# Designing a minibinder against a bacterial DUF721 domain-containing protein

An aromatic, largely nonpolar helical surface bordered by charged residues and loops sets a mixed chemical problem. A binder has to complement both kinds of surface while keeping its own fold. Here the site belongs to a bacterial DUF721 domain-containing protein, and the binder is a helical miniprotein of 90 residues.

Target sequence: MSRPKYRSEEKPLSSAAASVFSPFMRQFRKFTAMKHFLALLPQELDGLAAPYDVRLARNEGGADLNTLFVYAASPTVATVLRQRSRRLVADVNAKLPVELLEELHIEVVNPARVEQQLNILAVSPD

Starting binder sequence: SSIEEIEKYKLDDLLSILEFGVNNKDFLSDKQIKDAYIVLLEQYSRLKDNENKEDIKKKLEKYEYEIKKYLDKEDYEELRKSYKKYILKQ

Predicted starting complex, target first:
């Protein structure tokens, strides 16, 4: 017996319905990449780093690499993130339907700035 | 293309972007939030029964409450019509 004829979960998002998200595609990619990066951070870095931007070189007019930007609460945290950057980028890309990111950019900021950024992102907890 | 890519995202990812947009108005306009919400209501109606469907329903009920604060009358009536159809089954 093949699938039921109902129009439930088995149907892909219609092209008309998907077009509602198309104008947000840049923001959509940015947010989902940041969400997955945050979820993939090692527990020892919890509260100590926060993604704050994604720059998509093709959409932003540059020859630069697609980059995920991260606040780090200290130079020590930044060093750990830089050492793991290739793995973190690969792990985030593995959660996306496309290989989006190419590099990680780390900026050391005051811990309060990291906390502020995490609060913005935490508005969609599971 | 972009549409093909969007179809590959899980509904939970789409809902998370909507929730972020509702709480961060610089991310999406009010009309974009309304349109995305209505699409997500339709996608919700297409899900098979499972535990994830009930969690998604609760999120959609929460978002209806939050989104209505920001919509003009015309946009709210459009959203409410879809909400009645897909959540309240009216």

All structures and binding effects, however plausible, are computed rather than measured. Each step applies one or more binder mutations to the template, meaning the best design so far, and is compared with it.

## Helices 2 and 3

Step 1 is R46K. In helix 3, the binder's R46 hydrogen-bonds to the backbone of target P12. If the binder undergoes this mutation, its complex is predicted to form about as readily. The variant cannot be placed reliably on the target, so whether lysine keeps that bond is unknown. The template retains R46.

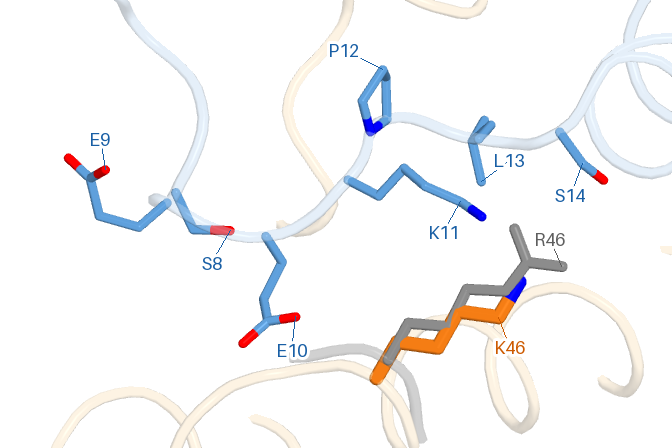
R46K beside target K11, P12 and L13, with the old side chain in gray, the new one in orange and target residues in blue. Each close-up shows one of several predicted models, with close polar atoms joined by dashes; the text counts only contacts that most of the models share.

Step 2 is E19D+L40R. E19, in helix 2, lies against target V123 and S124, and L40, in helix 3, meets target F21. Relative to the template, the variant is predicted to bind worse and is dropped. Its binding geometry is uncertain. Aspartate has less reach than glutamate, and arginine brings a charge toward an aromatic ring, so either could be responsible.

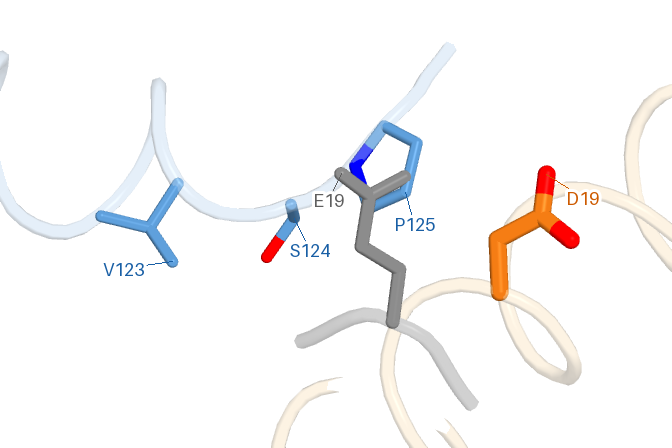
E19D beside target V123, S124 and P125.

Step 3 is A36F+Q43L, both in helix 3, where A36 touches target F21 and Q43 touches target L13. With these mutations, the binder is expected to bind less avidly, and neither is kept. No dependable arrangement emerges. Phenylalanine may be too bulky for the space, or the polar amide of Q43 may be missed.

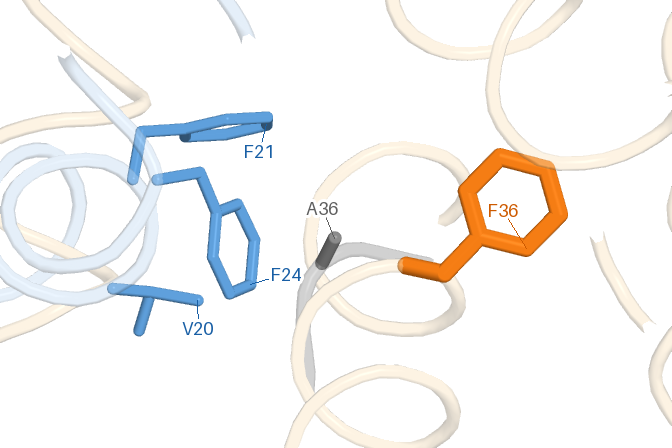
A36F laid onto the template's pose, near target V20, F21 and F24.

Step 4 is A36L+R46H, replacing the alanine against target F21 and the arginine bonded to the backbone of target P12. Set against the template, this variant is a roughly equivalent binder in the prediction. L36 reaches target F21 and F28, whereas H46 only grazes target L13. Binder S16 and F27 also pick up target F31, and binder F20 meets target L121. Added nonpolar contact may offset the lost bond, or neither may matter much. The template stays unchanged.

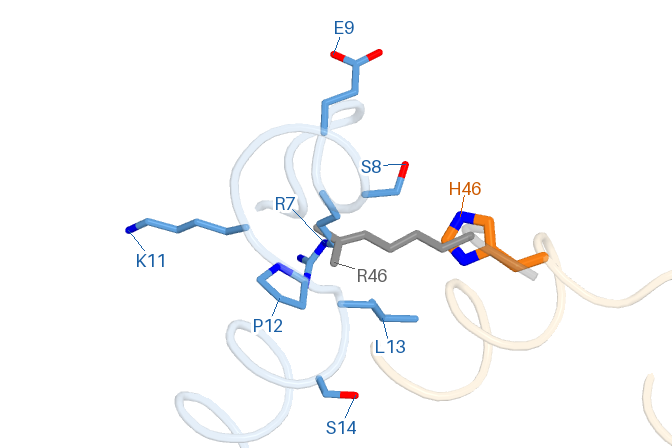
R46H near target K11, P12 and L13.

## Helix 1 and the neighboring helices

Step 5 is S2D. At the start of helix 1, S2 makes only glancing contact with target S22 and M25. With aspartate here, the complex is predicted to form more readily. D2 rests against target M25 and forms a salt bridge with target R29, which is already paired with binder E5. Elsewhere, binder E7 gains hydrogen bonding to target S15, and binder I3 loses target A18. The new charge pairing is the likely benefit, and aspartate also suits the amino end of a helix. S2D enters the template.

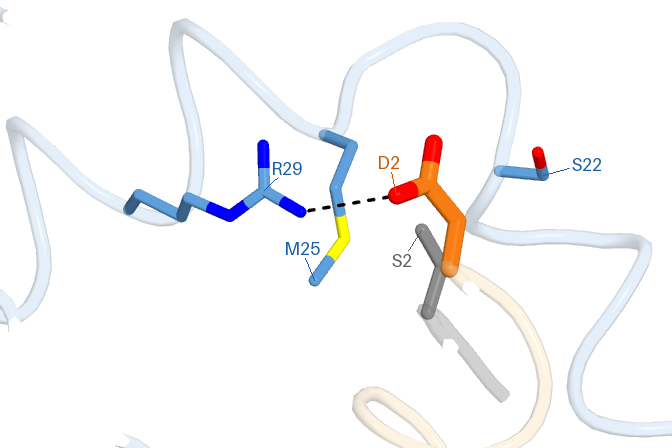
S2D with target S22, M25 and R29.

Step 6 is I3M+I56L. I3, in helix 1, lies against target S15 and S19, while I56, in helix 4, has no consistent target contact. The pair is predicted to bind worse than the template and is set aside. With the complex poorly defined, the cause could be a longer, more flexible side chain at position 3 or altered packing within the binder at 56.

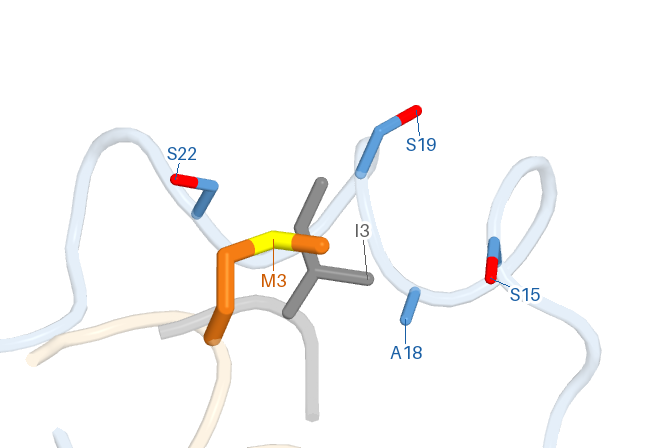
I3M laid onto the template's pose, near target S15, A18 and S19.

Step 7 is D13E+L40P. In helix 2, D13 touches target T32 and hydrogen-bonds to target H36, and in helix 3, L40 meets target F21. The mutated binder is expected to bind far less avidly and is discarded. It has no reliable modelled position. Proline lacks the backbone NH that a helix needs, making L40P the likelier cause, although D13E is not tested separately.

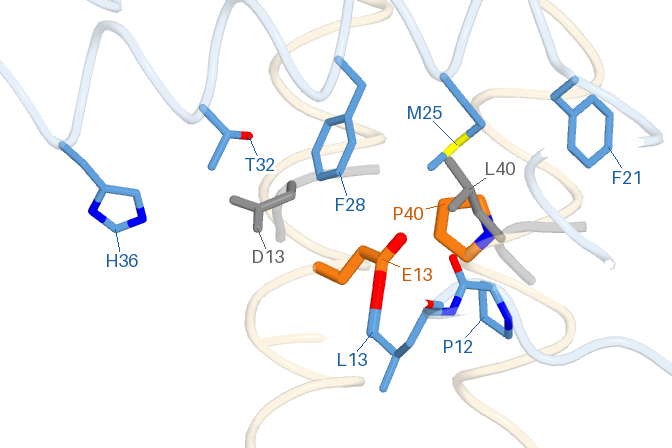
D13E+L40P with target F21, T32 and H36.

Step 8 is I6V+E7K, both in helix 1. I6 contacts target A18, F21, S22 and M25, while E7 touches target L13 and hydrogen-bonds to the side chain and backbone of target S15. This variant is a stronger predicted binder than the template. V6 keeps target A18, F21 and M25, and K7 bonds to target S15 and touches A18. Binder V39 gains target L13, while binder D13 loses its bond to target H36. A smaller side chain at 6 may seat the helix better, but this step cannot divide the credit. Both mutations are carried forward.

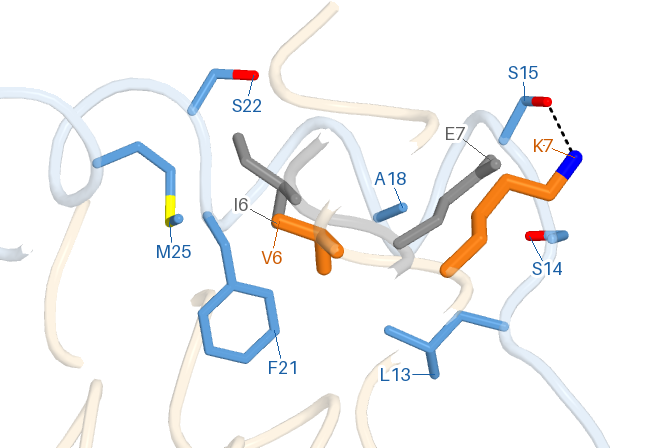
I6V+E7K with target S15, A18, F21 and M25.

## The aromatic face of the target

Step 9 is V39M. In helix 3, V39 sits among target L13, A17, V20 and F21. If it becomes methionine, the complex is predicted to form far less readily. M39 holds no lasting contact, and the binder shifts. Binder I3, L11 and L40 lose target S15, E10 and F21, respectively, and new contacts with target F28, T32 and H36 evidently do not compensate. The space seems to suit a short, branched side chain, and V39 stays.

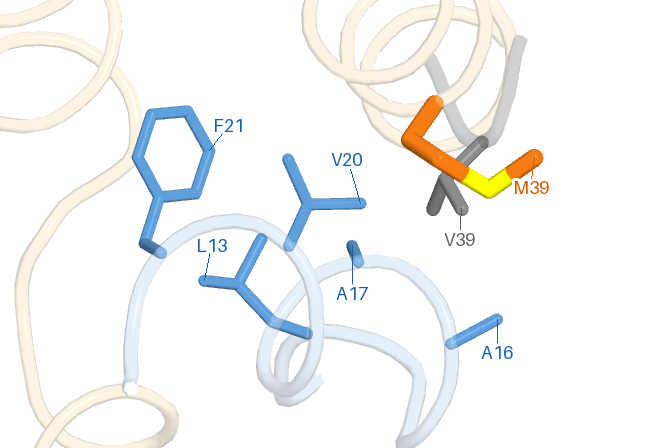
V39M with target L13, A17, V20 and F21.

Step 10 is L14K+A36E. L14, in helix 2, contacts target L13 and F21, and A36, in helix 3, contacts target F21 and F24. Relative to the template, the variant is predicted to bind far worse and is not kept. Its placement is unresolved. Both mutations put charges against nonpolar residues, where shedding water is probably costly.

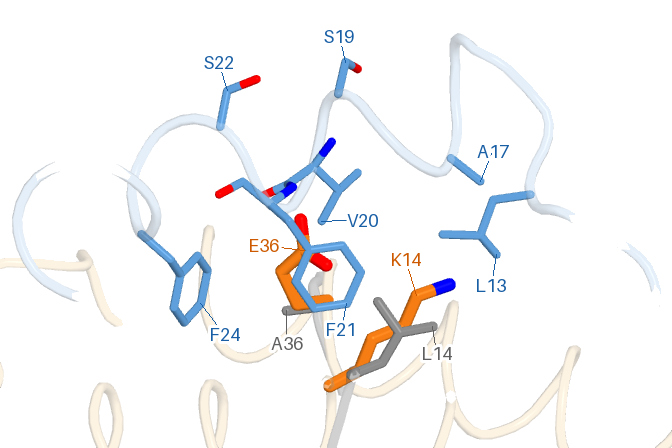
L14K+A36E laid onto the template's pose, near target L13, F21 and F24.

Step 11 is L18K+F20H, both in helix 2. L18 just brushes target F24, while F20 lies against target Q27, F28 and F31. With this pair, the binder is expected to bind far less avidly, so the template stands. The model gives no trustworthy contacts. Histidine is a smaller, more polar partner for the target's rings, and lysine may disturb the binder's own packing.

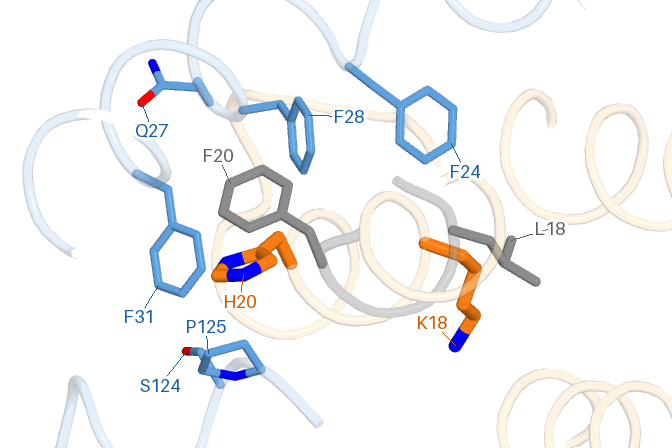
L18K+F20H laid onto the template's pose, near target F24, Q27, F28 and F31.

Step 12 is F20Y+F27A, changing the same helix 2 phenylalanine and a loop residue that touches target Q27. Set against the template, this is a far weaker predicted binder and is dropped. Its docking is again uncertain. The added hydroxyl may be poorly accommodated, or removing the ring at 27 may deprive the loop of support.

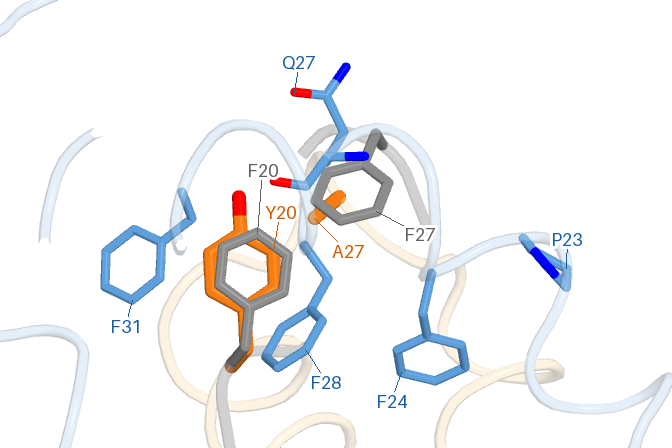
F20Y+F27A laid onto the template's pose, near target Q27, F28 and F31.

Step 13 is F20E alone, replacing the ring that meets target Q27, F28 and F31. The complex is predicted to form far less readily, and F20 stays. No clear structure results, but the loss belongs to this one position. Every replacement tried here is more polar than phenylalanine, which suggests that the target's aromatic patch prefers a nonpolar ring.

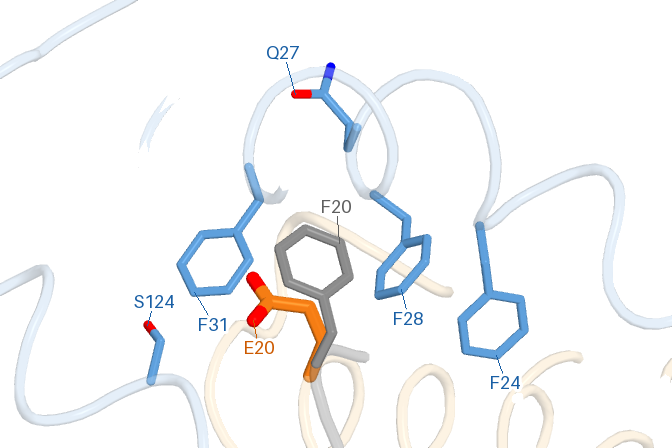
F20E laid onto the template's pose, near target Q27, F28 and F31.

Step 14 is E5R+V39L. E5, in helix 1, touches target M25 and forms a salt bridge with target R29, while V39 occupies the space among target L13, A17, V20 and F21. The variant is predicted to bind far worse than the template and is discarded. Its geometry is undetermined. Arginine would face a like charge, and leucine, like methionine, may be too long at 39. Either could explain the loss.

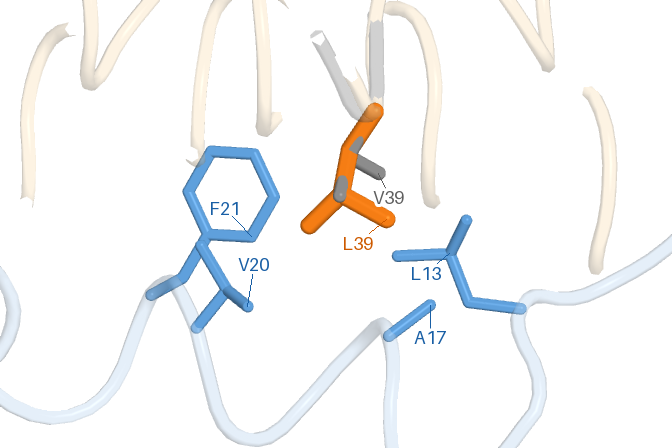
V39L laid onto the template's pose, near target L13, A17, V20 and F21.

## The binder's loops and adjoining helices

Step 15 is K10R. In the loop after helix 1, K10 touches target E10. With arginine, the binder is expected to bind about as before. R10 contacts target Y6 and S8, with backbone hydrogen bonding to target Y6 and R7, and binder D13 regains its bond to target H36. These additions bring no clear gain, perhaps because ordering a flexible target loop has its own cost. K10 is retained.

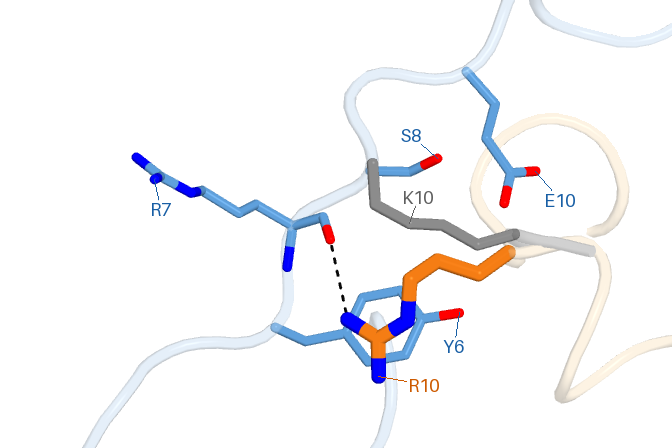
K10R with target Y6, R7, S8 and E10, the old binder laid onto the new pose.

Step 16 is V6I, restoring the original helix 1 residue while keeping K7. V6 contacts target A18, F21 and M25. The variant is a weaker predicted binder than the template. The binder adopts a different pose, with I6 against target F24 and F28. Alongside K7, then, valine is preferred and stays, possibly because the extra carbon of isoleucine hinders close seating of the helix.

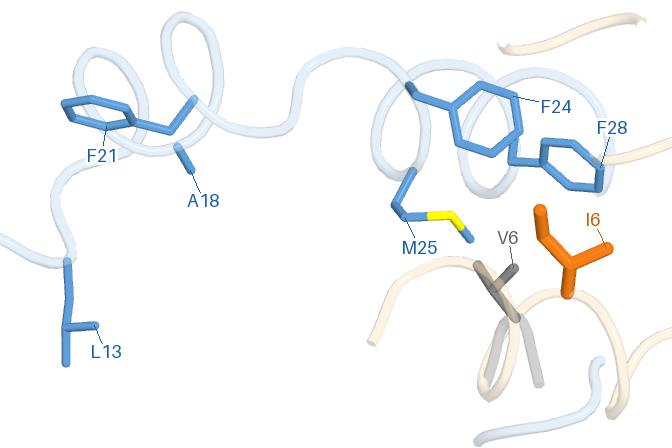
V6I with target A18, F21, F24, M25 and F28.

Step 17 is L14Y+N24H. L14, in helix 2, contacts target L13 and F21, and N24, in the following loop, only skims target S124. If the binder undergoes both mutations, its complex is predicted to form more readily. Y14 keeps target L13 and F21 and adds F28, while H24 lies against target I120 and hydrogen-bonds to its backbone. Binder Y9 and D13 gain target T32, and D13 also meets target F28. Binder I17 and V39 lose target F21, and Y9 loses target M25. Broader aromatic contact and a new loop anchor are both plausible reasons, and the pair joins the template.

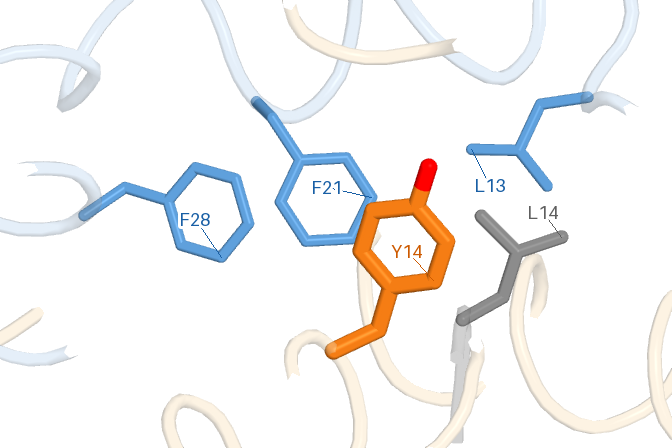
L14Y with target L13, F21 and F28.

Step 18 is F27Y+L28F, in the loop before helix 3. F27 touches target Q27, and L28 touches target F24. Relative to the template, the variant is predicted to bind far worse and is not adopted. Y27 has no stable contact, while the new phenylalanine at 28 meets target F24 and Q27. The binder shifts: its I17 gains target F21 and M25 and its Y9 gains M25, but its D2 and E5 lose M25 and its K7 loses target L13. Extra bulk in the loop may pull helix 1 out of place.

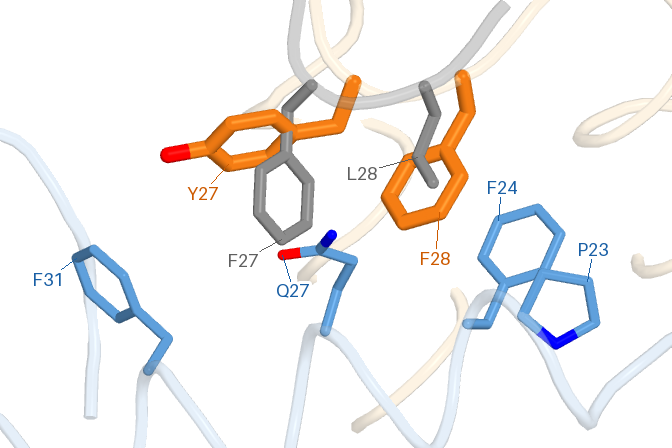
F27Y+L28F with target F24, Q27 and F31.

## The interface as a whole

The best design is the template from step 17, carrying S2D+I6V+E7K+L14Y+N24H. It is predicted to bind far better than the starting design, and its interface is modelled with confidence.

Final binder sequence: SDIEEVKKYKLDDYLSILEFGVNHKDFLSDKQIKDAYIVLLEQYSRLKDNENKEDIKKKLEKYEYEIKKYLDKEDYEELRKSYKKYILKQ

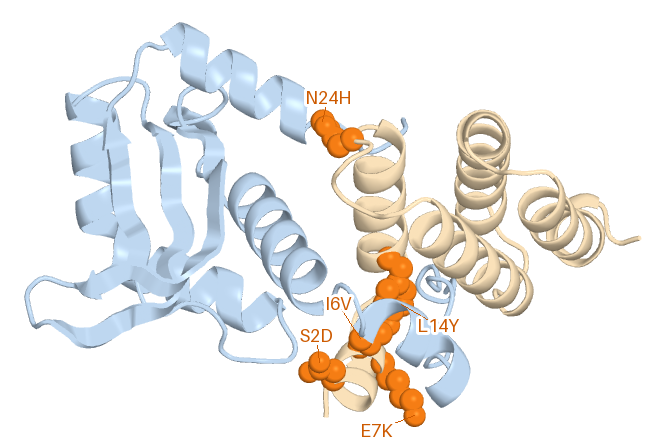
The final complex, with the target in pale blue, the binder in pale orange and side chains that differ from the start as orange spheres.

The predictions favor a nonpolar center fitted to target L13, F21, F24, F28 and F31. Binder Y14 spans target L13, F21 and F28, supported by binder I17, L28 and A36. Position 20 favors phenylalanine, which in the final model meets target F31, I120 and V123. Size matters as well as hydrophobicity, with valine preferred at both 6 and 39.

Around this center, the predictions favor acidic residues at binder positions 2 and 5, facing target R29. Binder K7 hydrogen-bonds to target S15, and binder H24 to the backbone of target I120, although K7, Y14 and H24 each arrive with another mutation and have no individually established benefit. Binder positions 10 and 46 appear more tolerant.

The predictions disfavor a charge at binder position 20 and a longer side chain at 39. On the less direct evidence of paired mutations, they also argue against charges at 14, 36 and 40, a positive charge at 5, proline in helix 3, and replacing F27 or enlarging L28.